# Designing a minibinder against an NTF2 fold protein

The target was an NTF2 fold domain-containing protein from *Microvirga aerophila*.

Target sequence: MTSSALAQVPAEVEACRLSGLTALKERSPSIEHLTFDMESLAISKANTRVEDTPIRMVIMGEAYLQREKSDKPNRFVCLVSDKGKVVLTFFTEQ

Starting minibinder sequence: SFEEYYEYLIDFIEEAKEKGLDITEEDIEEFKEEAKEIDNPEELAEFAIDFFEEALEKSEKEGKASKYLKAFVTAVKIFIEVMKTMYENAKNN

Co-folded model of the target and the binder:
């Protein structure tokens, strides 16, 4: 038994960060770090599907791509399945 | 604020266009003009969902709607509903 219920939300947020970083590197290999603005995060339960995969949680907010140290954060949306796996993460540029 | 919700929607429309959804610059300008007259989060969400659904339908008709684009539009619709709820709550406070 590795964690208490108090850590459950941070685990999904960390999964989103890691999955998002992987996805960003596929498009822009120079990106090495992804940092979420923790105060910008909105976490909501969902009861819907993406194709055949049930979505349980939506995490959204603002993120910084450390390579550029941009003046403007990117916005992201992260969809988490009922098994706690990240199904889809997408980002916008401002 | 409501203006921030509008700006999020514009950002996601532009990203959808970059990902290959059938959205023209003219479509974006039309969305901007109509959306600016909407000051109700529920109405704006419905308008935005309709916009994405129409664009996806056009892409499907042209054979350009991949499983990824369908999943992307579904994700954006979820985002729109969550943002609607957040701004409705902020409006009441």
């Amino acid at each position: 038994m590795t964690s208490s219920a108090l850590a459950q939300v941070p685990a999904e947020v960390e999964a989103c960060r890691l999955s998002g970083l992987t996805a960003l590197k596929e498009r822009s290999p120079s990106i090495e770090h992804l940092t979420f603005d923790m105060e910008s995060l909105a976490i909501s339960k969902a009861n819907t599907r993406v194709e055949d995969t049930p979505i349980r949680m939506v995490i959204m907010g603002e993120a910084y791509l450390q390579r550029e140290k941009s003046d403007k954060p990117n916005r992201f949306v992260c969809l988490v399945s009922d098994k706690g796996k990240v199904v889809l993460t997408f980002f916008t540029e401002q | 604020s409501f203006e921030e919700y509008y700006e999020y929607l514009i950002d996601f429309i532009e990203e959808a266009k970059e990902k290959g959804l059938d959205i023209t610059e003219e479509d974006i300008e039309e969305f901007k003009e109509e959306a600016k007259e909407i000051d109700n989060p529920e109405e704006l969400a419905e308008f935005a969902i309709d916009f994405f659904e129409e664009a996806l339908e056009k892409s499907e008709k042209e054979g350009k709607a991949s499983k990824y684009l369908k999943a992307f539009v579904t994700a954006v619709k979820i985002f729109i509903e969550v943002m609607k709820t957040m701004y409705e709550n902020a409006k009441n406070n």

All structures here were computed, and every effect was inferred by comparing predicted interfaces rather than by measurement.

## Helix 1 and the target's strands

The first mutant carried Glu4→Tyr + Tyr8→Trp, both in binder helix 1. The starting design could not be placed reliably on the target, so neither old residue had known contacts. The pair was predicted to boost binding and became the best design so far. Tyr4 hydrogen-bonded to target Glu62, while Trp8 lay against target Met60, Gly61, Arg75, Phe76 and Val77. The broad indole ring probably suited this stretch of sheet, and replacing Glu4 may have removed repulsion from target Glu62, but the two contributions could not be separated.

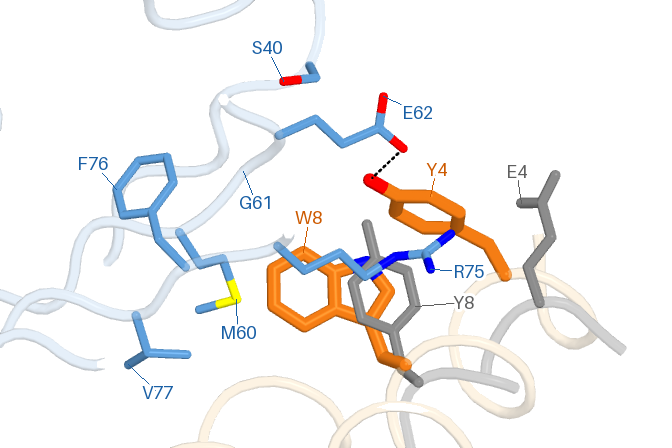
Glu4→Tyr + Tyr8→Trp near target Met60, Glu62, Arg75 and Val77, with old side chains in gray, new ones in orange and target residues in blue. These views use one predicted model apiece and draw its polar contacts as dashes; the discussion ignores those that don't recur across predictions.

Farther along helix 1, Lys19→Arg replaced a lysine that sat near the like charge of target Arg27. Predicted binding was essentially unchanged, and the substitution was not kept. Arg19 had the same positive neighbor, so the electrostatics were probably similar. Elsewhere, binder Val82 gained contact with target Ser44, and binder Trp8 lost contact with target Phe76.

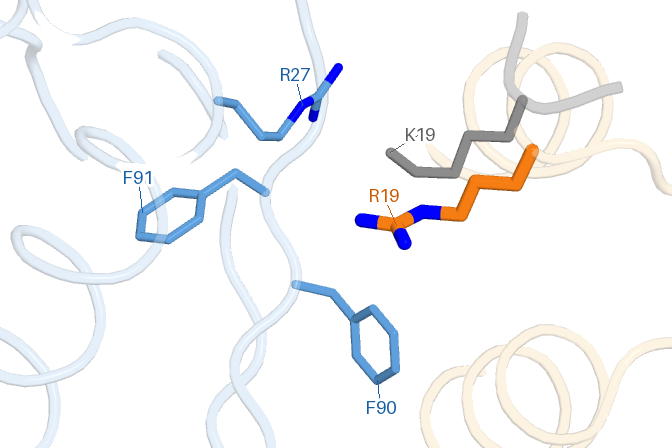
Lys19→Arg beside target Arg27, Phe90 and Phe91.

## Where helices 1 and 4 meet the sheet

Phe12→Asn + Ile78→Thr altered both helices. Phe12, in helix 1, had rested on target Val77, Phe90 and Thr92, and Ile78, in helix 4, on target Thr48 and Leu79. This mutant was predicted to diminish binding and was dropped. It had no dependable binding pose. Smaller, polar side chains presumably covered these largely nonpolar patches poorly, although either substitution could have been responsible.

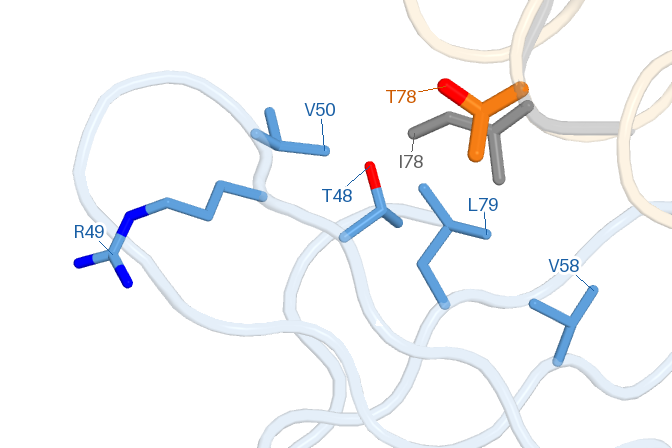
Ile78→Thr, overlaid on the earlier design's pose, with target Thr48, Val50, Val58 and Leu79.

The next mutant combined Glu18→Lys + Ala71→Ile + Ala75→Gly. Glu18, in helix 1, had been close to the negative charge of target Glu93. In helix 4, Ala71 had grazed target Leu88, and Ala75 had sat against target Phe90. Together the substitutions were predicted to boost binding, and all three were carried forward. Lys18 hydrogen-bonded to the backbone of target Glu93, Ile71 reached target Glu51, and Gly75 made only faint contact with target Leu79 and Phe90. Relief of repulsion, a longer nonpolar side chain and extra room near the sheet were all plausible explanations, but none was tested alone.

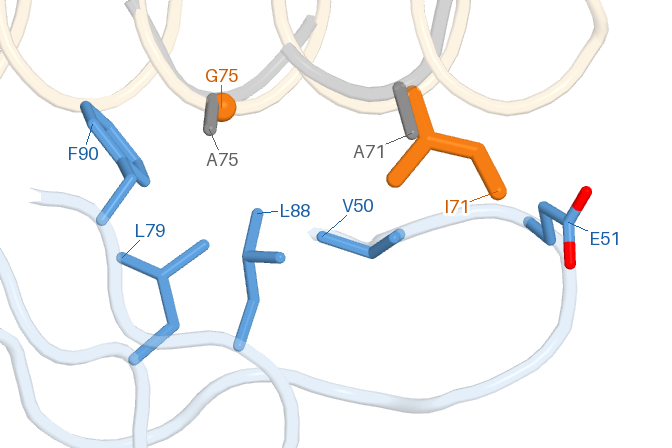
Ala71→Ile and Ala75→Gly among target Val50, Glu51, Leu79, Leu88 and Phe90.

Phe72→Ala + Val76→Thr + Val82→Phe lay entirely in helix 4. Phe72 had packed against target Phe90, Val76 had just brushed that ring, and Val82 had contacted target Ser44 and Val58. The combination was predicted to diminish binding and was set aside. Ala72 only skimmed target Leu88, Thr76 stayed at the margin of target Phe90, and Phe82 met target Ser44 and Met60. Binder Glu15 and Lys19 gained contact with target Phe90, while binder Ile71 lost target Glu51 and binder Met86 lost target Met60. Removing one ring and adding another may have shifted how the helix sat.

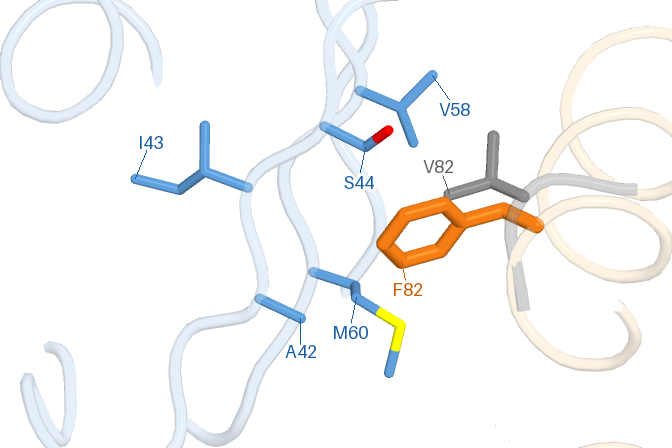
Val82→Phe next to target Ala42, Ser44, Val58 and Met60.

## Around target Arg75 and Met60

Asp11→Glu lengthened a helix 1 side chain that had formed a salt bridge with target Arg75 and touched target Thr92. Although chemically conservative, it was predicted to diminish binding, so Asp11 stayed. Glu11 preserved both interactions and also packed against target Arg75. The contacts did not explain the loss.

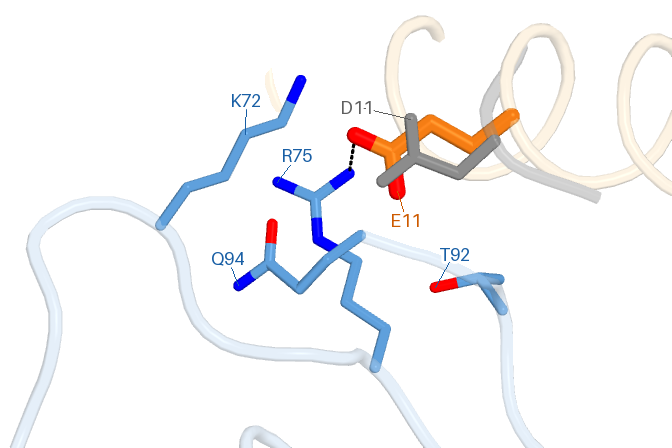
Asp11→Glu with target Lys72, Arg75, Thr92 and Gln94.

Trp8→His changed the helix 1 residue that had spanned target Met60, Gly61, Arg75, Phe76 and Val77. It was predicted to diminish binding sharply and was rejected. The binder no longer had a credible position on the target. Histidine is aromatic, but smaller and more polar than tryptophan, and it probably could not bury the same surface. This single substitution pointed to Trp8 as an anchor.

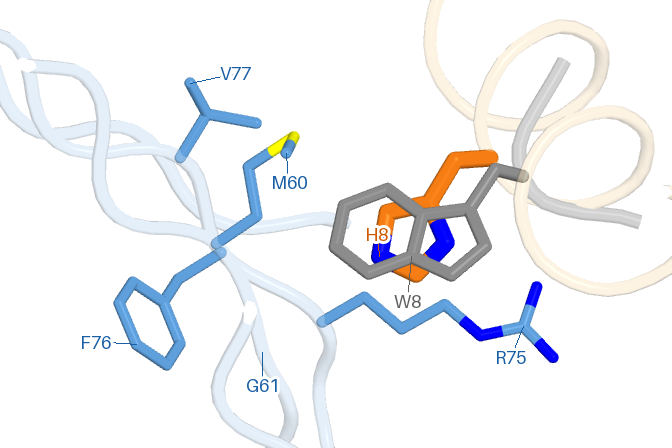
Trp8→His over target Met60, Gly61, Arg75, Phe76 and Val77.

In helix 4, Met83→Lys put a charge where methionine had leaned on target Met60. Binding was predicted to stay about level, and Met83 was retained. Lys83 still touched target Met60, and binder Phe12 picked up a contact with target Arg75. Lysine's hydrocarbon stem can stand in for methionine when its charged tip reaches solvent, which may have happened here.

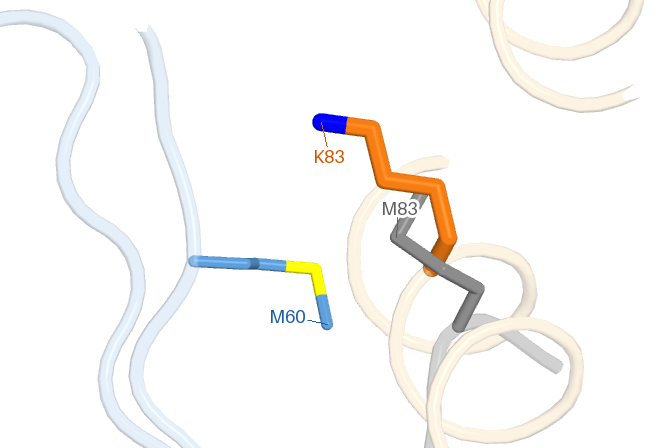
Met83→Lys beside target Met60.

## Around target Phe90 and Glu93

Val76→Leu enlarged a helix 4 residue that had hardly reached target Phe90. It made no appreciable difference to predicted binding and was not adopted. Leu76 did pack against the target ring, but the extra contact apparently added little at this position.

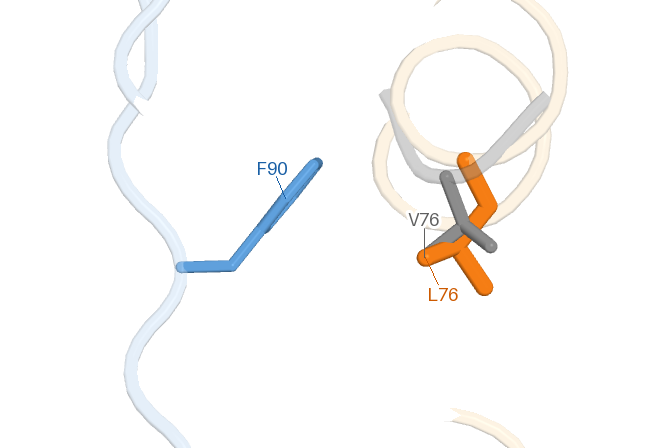
Val76→Leu beside target Phe90.

Glu15→Phe replaced a helix 1 residue in light contact with target Phe91, Thr92 and Glu93. The substitution was predicted to diminish binding, and glutamate was kept. Phe15 packed against target Thr92 and Glu93, so closer contact alone was not enough. A nonpolar ring was probably a poor partner for these polar residues, and it could not offer glutamate's charge or hydrogen bonds.

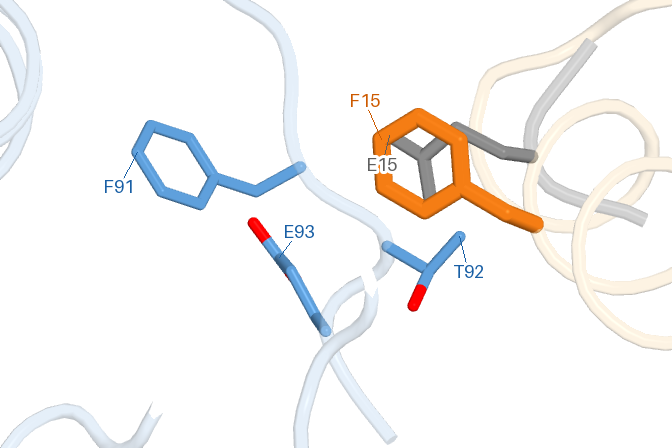
Glu15→Phe near target Phe91, Thr92 and Glu93.

Lys19→Arg was then tried in the design that now contained Lys18, Ile71 and Gly75. As before, binder Lys19 had been near target Arg27. This time the substitution was predicted to boost binding, and it joined the best design so far. Arg19 remained close to the same positive charge, so its contacts gave no reason for the gain. The different outcome may have reflected the changed background or variation between predictions.

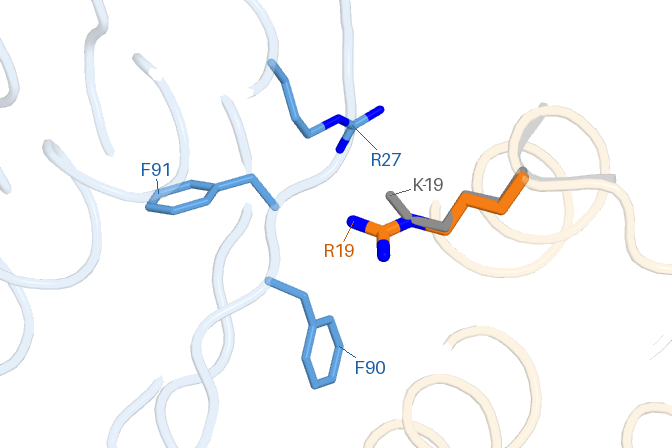
Lys19→Arg with target Arg27, Phe90 and Phe91.

## Helix 4 and target residues 48 to 51

Thr74→Gln extended a helix 4 side chain that had rested on target Val50. This mutant was predicted to boost binding and became the new reference. Gln74 hydrogen-bonded to both the backbone and the side chain of target Glu51, in a loop. Glutamine's greater reach and its neutral amide, which both donates and accepts hydrogen bonds, probably suited this acidic loop.

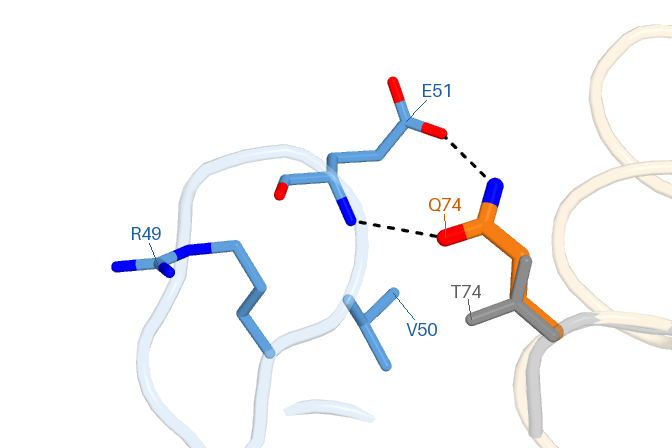
Thr74→Gln alongside target Arg49, Val50 and Glu51.

Asp11→Tyr + Gln74→Glu + Met83→Phe changed three separate parts of the interface. Asp11 had paired with target Arg75 and touched target Thr92, Gln74 had hydrogen-bonded to target Glu51, and Met83 had contacted target Met60. The mutant was predicted to diminish binding greatly and was discarded. No reliable pose remained. Tyr11 could not form the salt bridge, Glu74 would have faced a like charge, and Phe83 added rigid bulk. Any of these might have contributed.

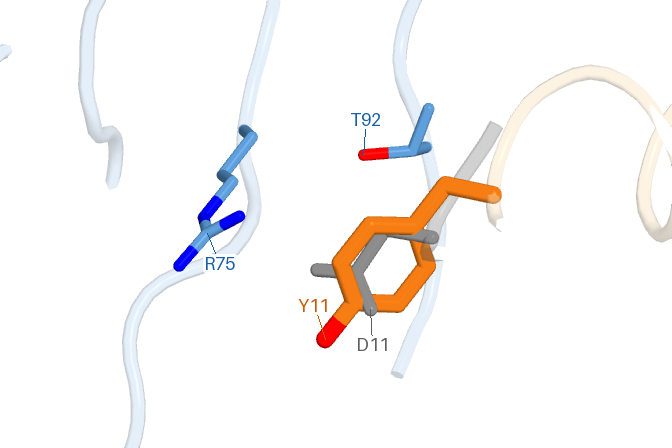
Asp11→Tyr near target Arg75 and Thr92.

Ile78→Pro + Val82→Ala altered successive turns of helix 4. Ile78 had covered target Thr48 and Leu79, and Val82 had covered target Val58 and Met60. Together they were predicted to diminish binding severely, and neither was kept. Pro78 still touched both partners, whereas Ala82 retained only target Val58. Binder Asp11 lost its packing against target Arg75, binder Glu15 lost a hydrogen bond to the backbone of target Glu93, and binder Gln74 lost one to the side chain of target Glu51. Proline lacks the backbone NH that a helix needs, so distortion, perhaps compounded by the smaller alanine, could explain these scattered losses.

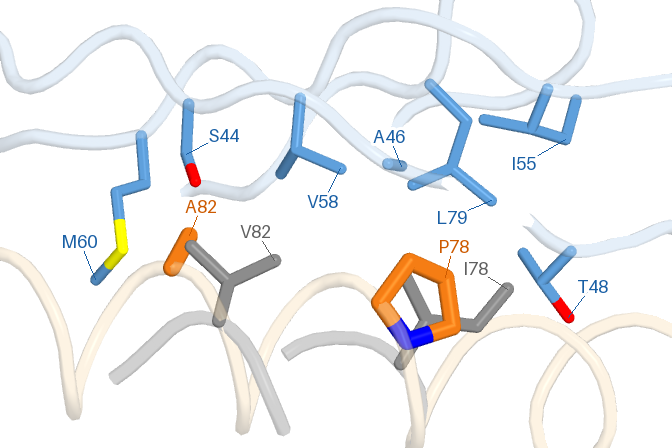
Ile78→Pro + Val82→Ala facing target Thr48, Val58, Met60 and Leu79.

## Helix 1 and target Thr92

Asp11→Glu was revisited with Arg19 and Gln74 in place. Asp11 had packed against target Arg75 and Thr92 and formed a salt bridge with the arginine. Here the substitution was predicted to diminish binding by a large margin, and it was again rejected. Glu11 kept those interactions and added a hydrogen bond to target Thr92. However, binder Glu15 lost its salt bridge with target Arg27, its contact with target Thr92 and its hydrogen bond to the backbone of target Glu93. In this background, the longer side chain may have disturbed its neighbor one turn away.

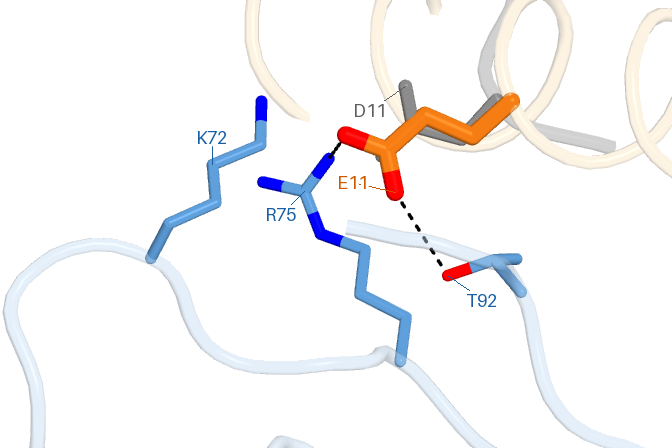
Asp11→Glu beside target Lys72, Arg75 and Thr92.

Phe12→Ile trimmed the helix 1 residue that had lain on target Val77, Phe90 and Thr92. It was predicted to boost binding and was carried forward. Ile12 kept contact with target Phe90 and Thr92. Binder Trp8 packed against target Val77 and gained a hydrogen bond to target Thr92, while losing target Gly61 and Phe76. Binder Tyr4 gained contact with target Arg75, and binder Glu7 lost a salt bridge to it. Isoleucine may have let the tryptophan settle differently while remaining nonpolar, unlike the asparagine tried earlier.

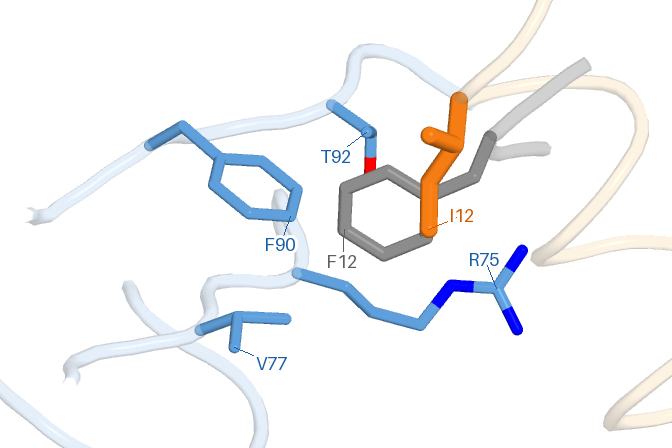
Phe12→Ile among target Arg75, Val77, Phe90 and Thr92.

Asp11→Glu + Lys91→Leu was made in this Ile12 design. Asp11 had maintained its salt bridge with target Arg75 and its contact with target Thr92, while Lys91, in helix 4, had no consistent target partner. Predicted binding was about the same, and the pair was not adopted. Glu11 kept the salt bridge, hydrogen-bonded to target Thr92 and extended its packing to target Arg75, Glu93 and Gln94. Leu91 found no steady partner either. Binder Tyr4 and Trp8 lost their hydrogen bonds to target Glu62 and Thr92, respectively, so gains and losses may have canceled.

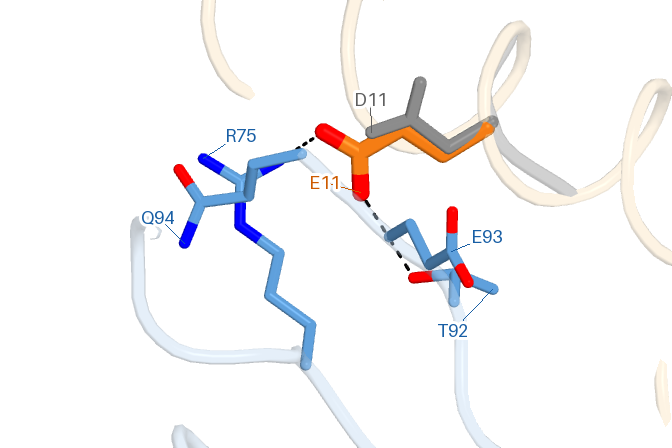
Asp11→Glu with target Arg75, Thr92, Glu93 and Gln94.

## The interface as a whole

The best design overall was the Phe12→Ile mutant, which carried Glu4→Tyr + Tyr8→Trp + Phe12→Ile + Glu18→Lys + Lys19→Arg + Ala71→Ile + Thr74→Gln + Ala75→Gly. It had a confidently modelled interface and was predicted to bind far better than the starting design.

Final sequence: SFEYYYEWLIDIIEEAKKRGLDITEEDIEEFKEEAKEIDNPEELAEFAIDFFEEALEKSEKEGKASKYLKIFVQGVKIFIEVMKTMYENAKNN

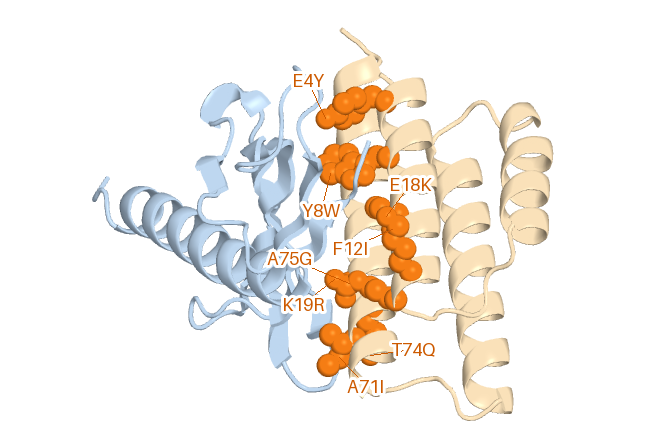
The final complex, with the target in pale blue, the binder in pale orange and side chains that differ from the start as orange spheres.

The predictions favored a nonpolar core supplied by two binder helices. In helix 1, position 8 called for a large aromatic, Trp, over target Met60, Arg75 and Val77, and position 12 preferred Ile to Phe against target Phe90 and Thr92. In helix 4, binder Ile71 covered target Val50, Phe72 and Val76 met target Phe90, and Ile78 met target Thr48 and Leu79. Binder Phe79, Val82 and Met86 surrounded target Met60. Most of these helix 4 residues were not tested individually.

Around that core, the predictions favored matched polar partners: binder Tyr4 with target Glu62, Asp11 with target Arg75, Glu15 with target Arg27, Lys18 with target Glu93, and Lys67 and Gln74 with target Glu51. Arg19 helped in one background, for unclear reasons.

The predictions argued against His at binder position 8, Phe at 15 and Glu at 11, which never improved on Asp. With less certainty, because the substitutions came in groups, they also disfavored small polar residues at 12 and 78, removal of the ring at 72, resizing Val82, an acid at 74 and proline within helix 4.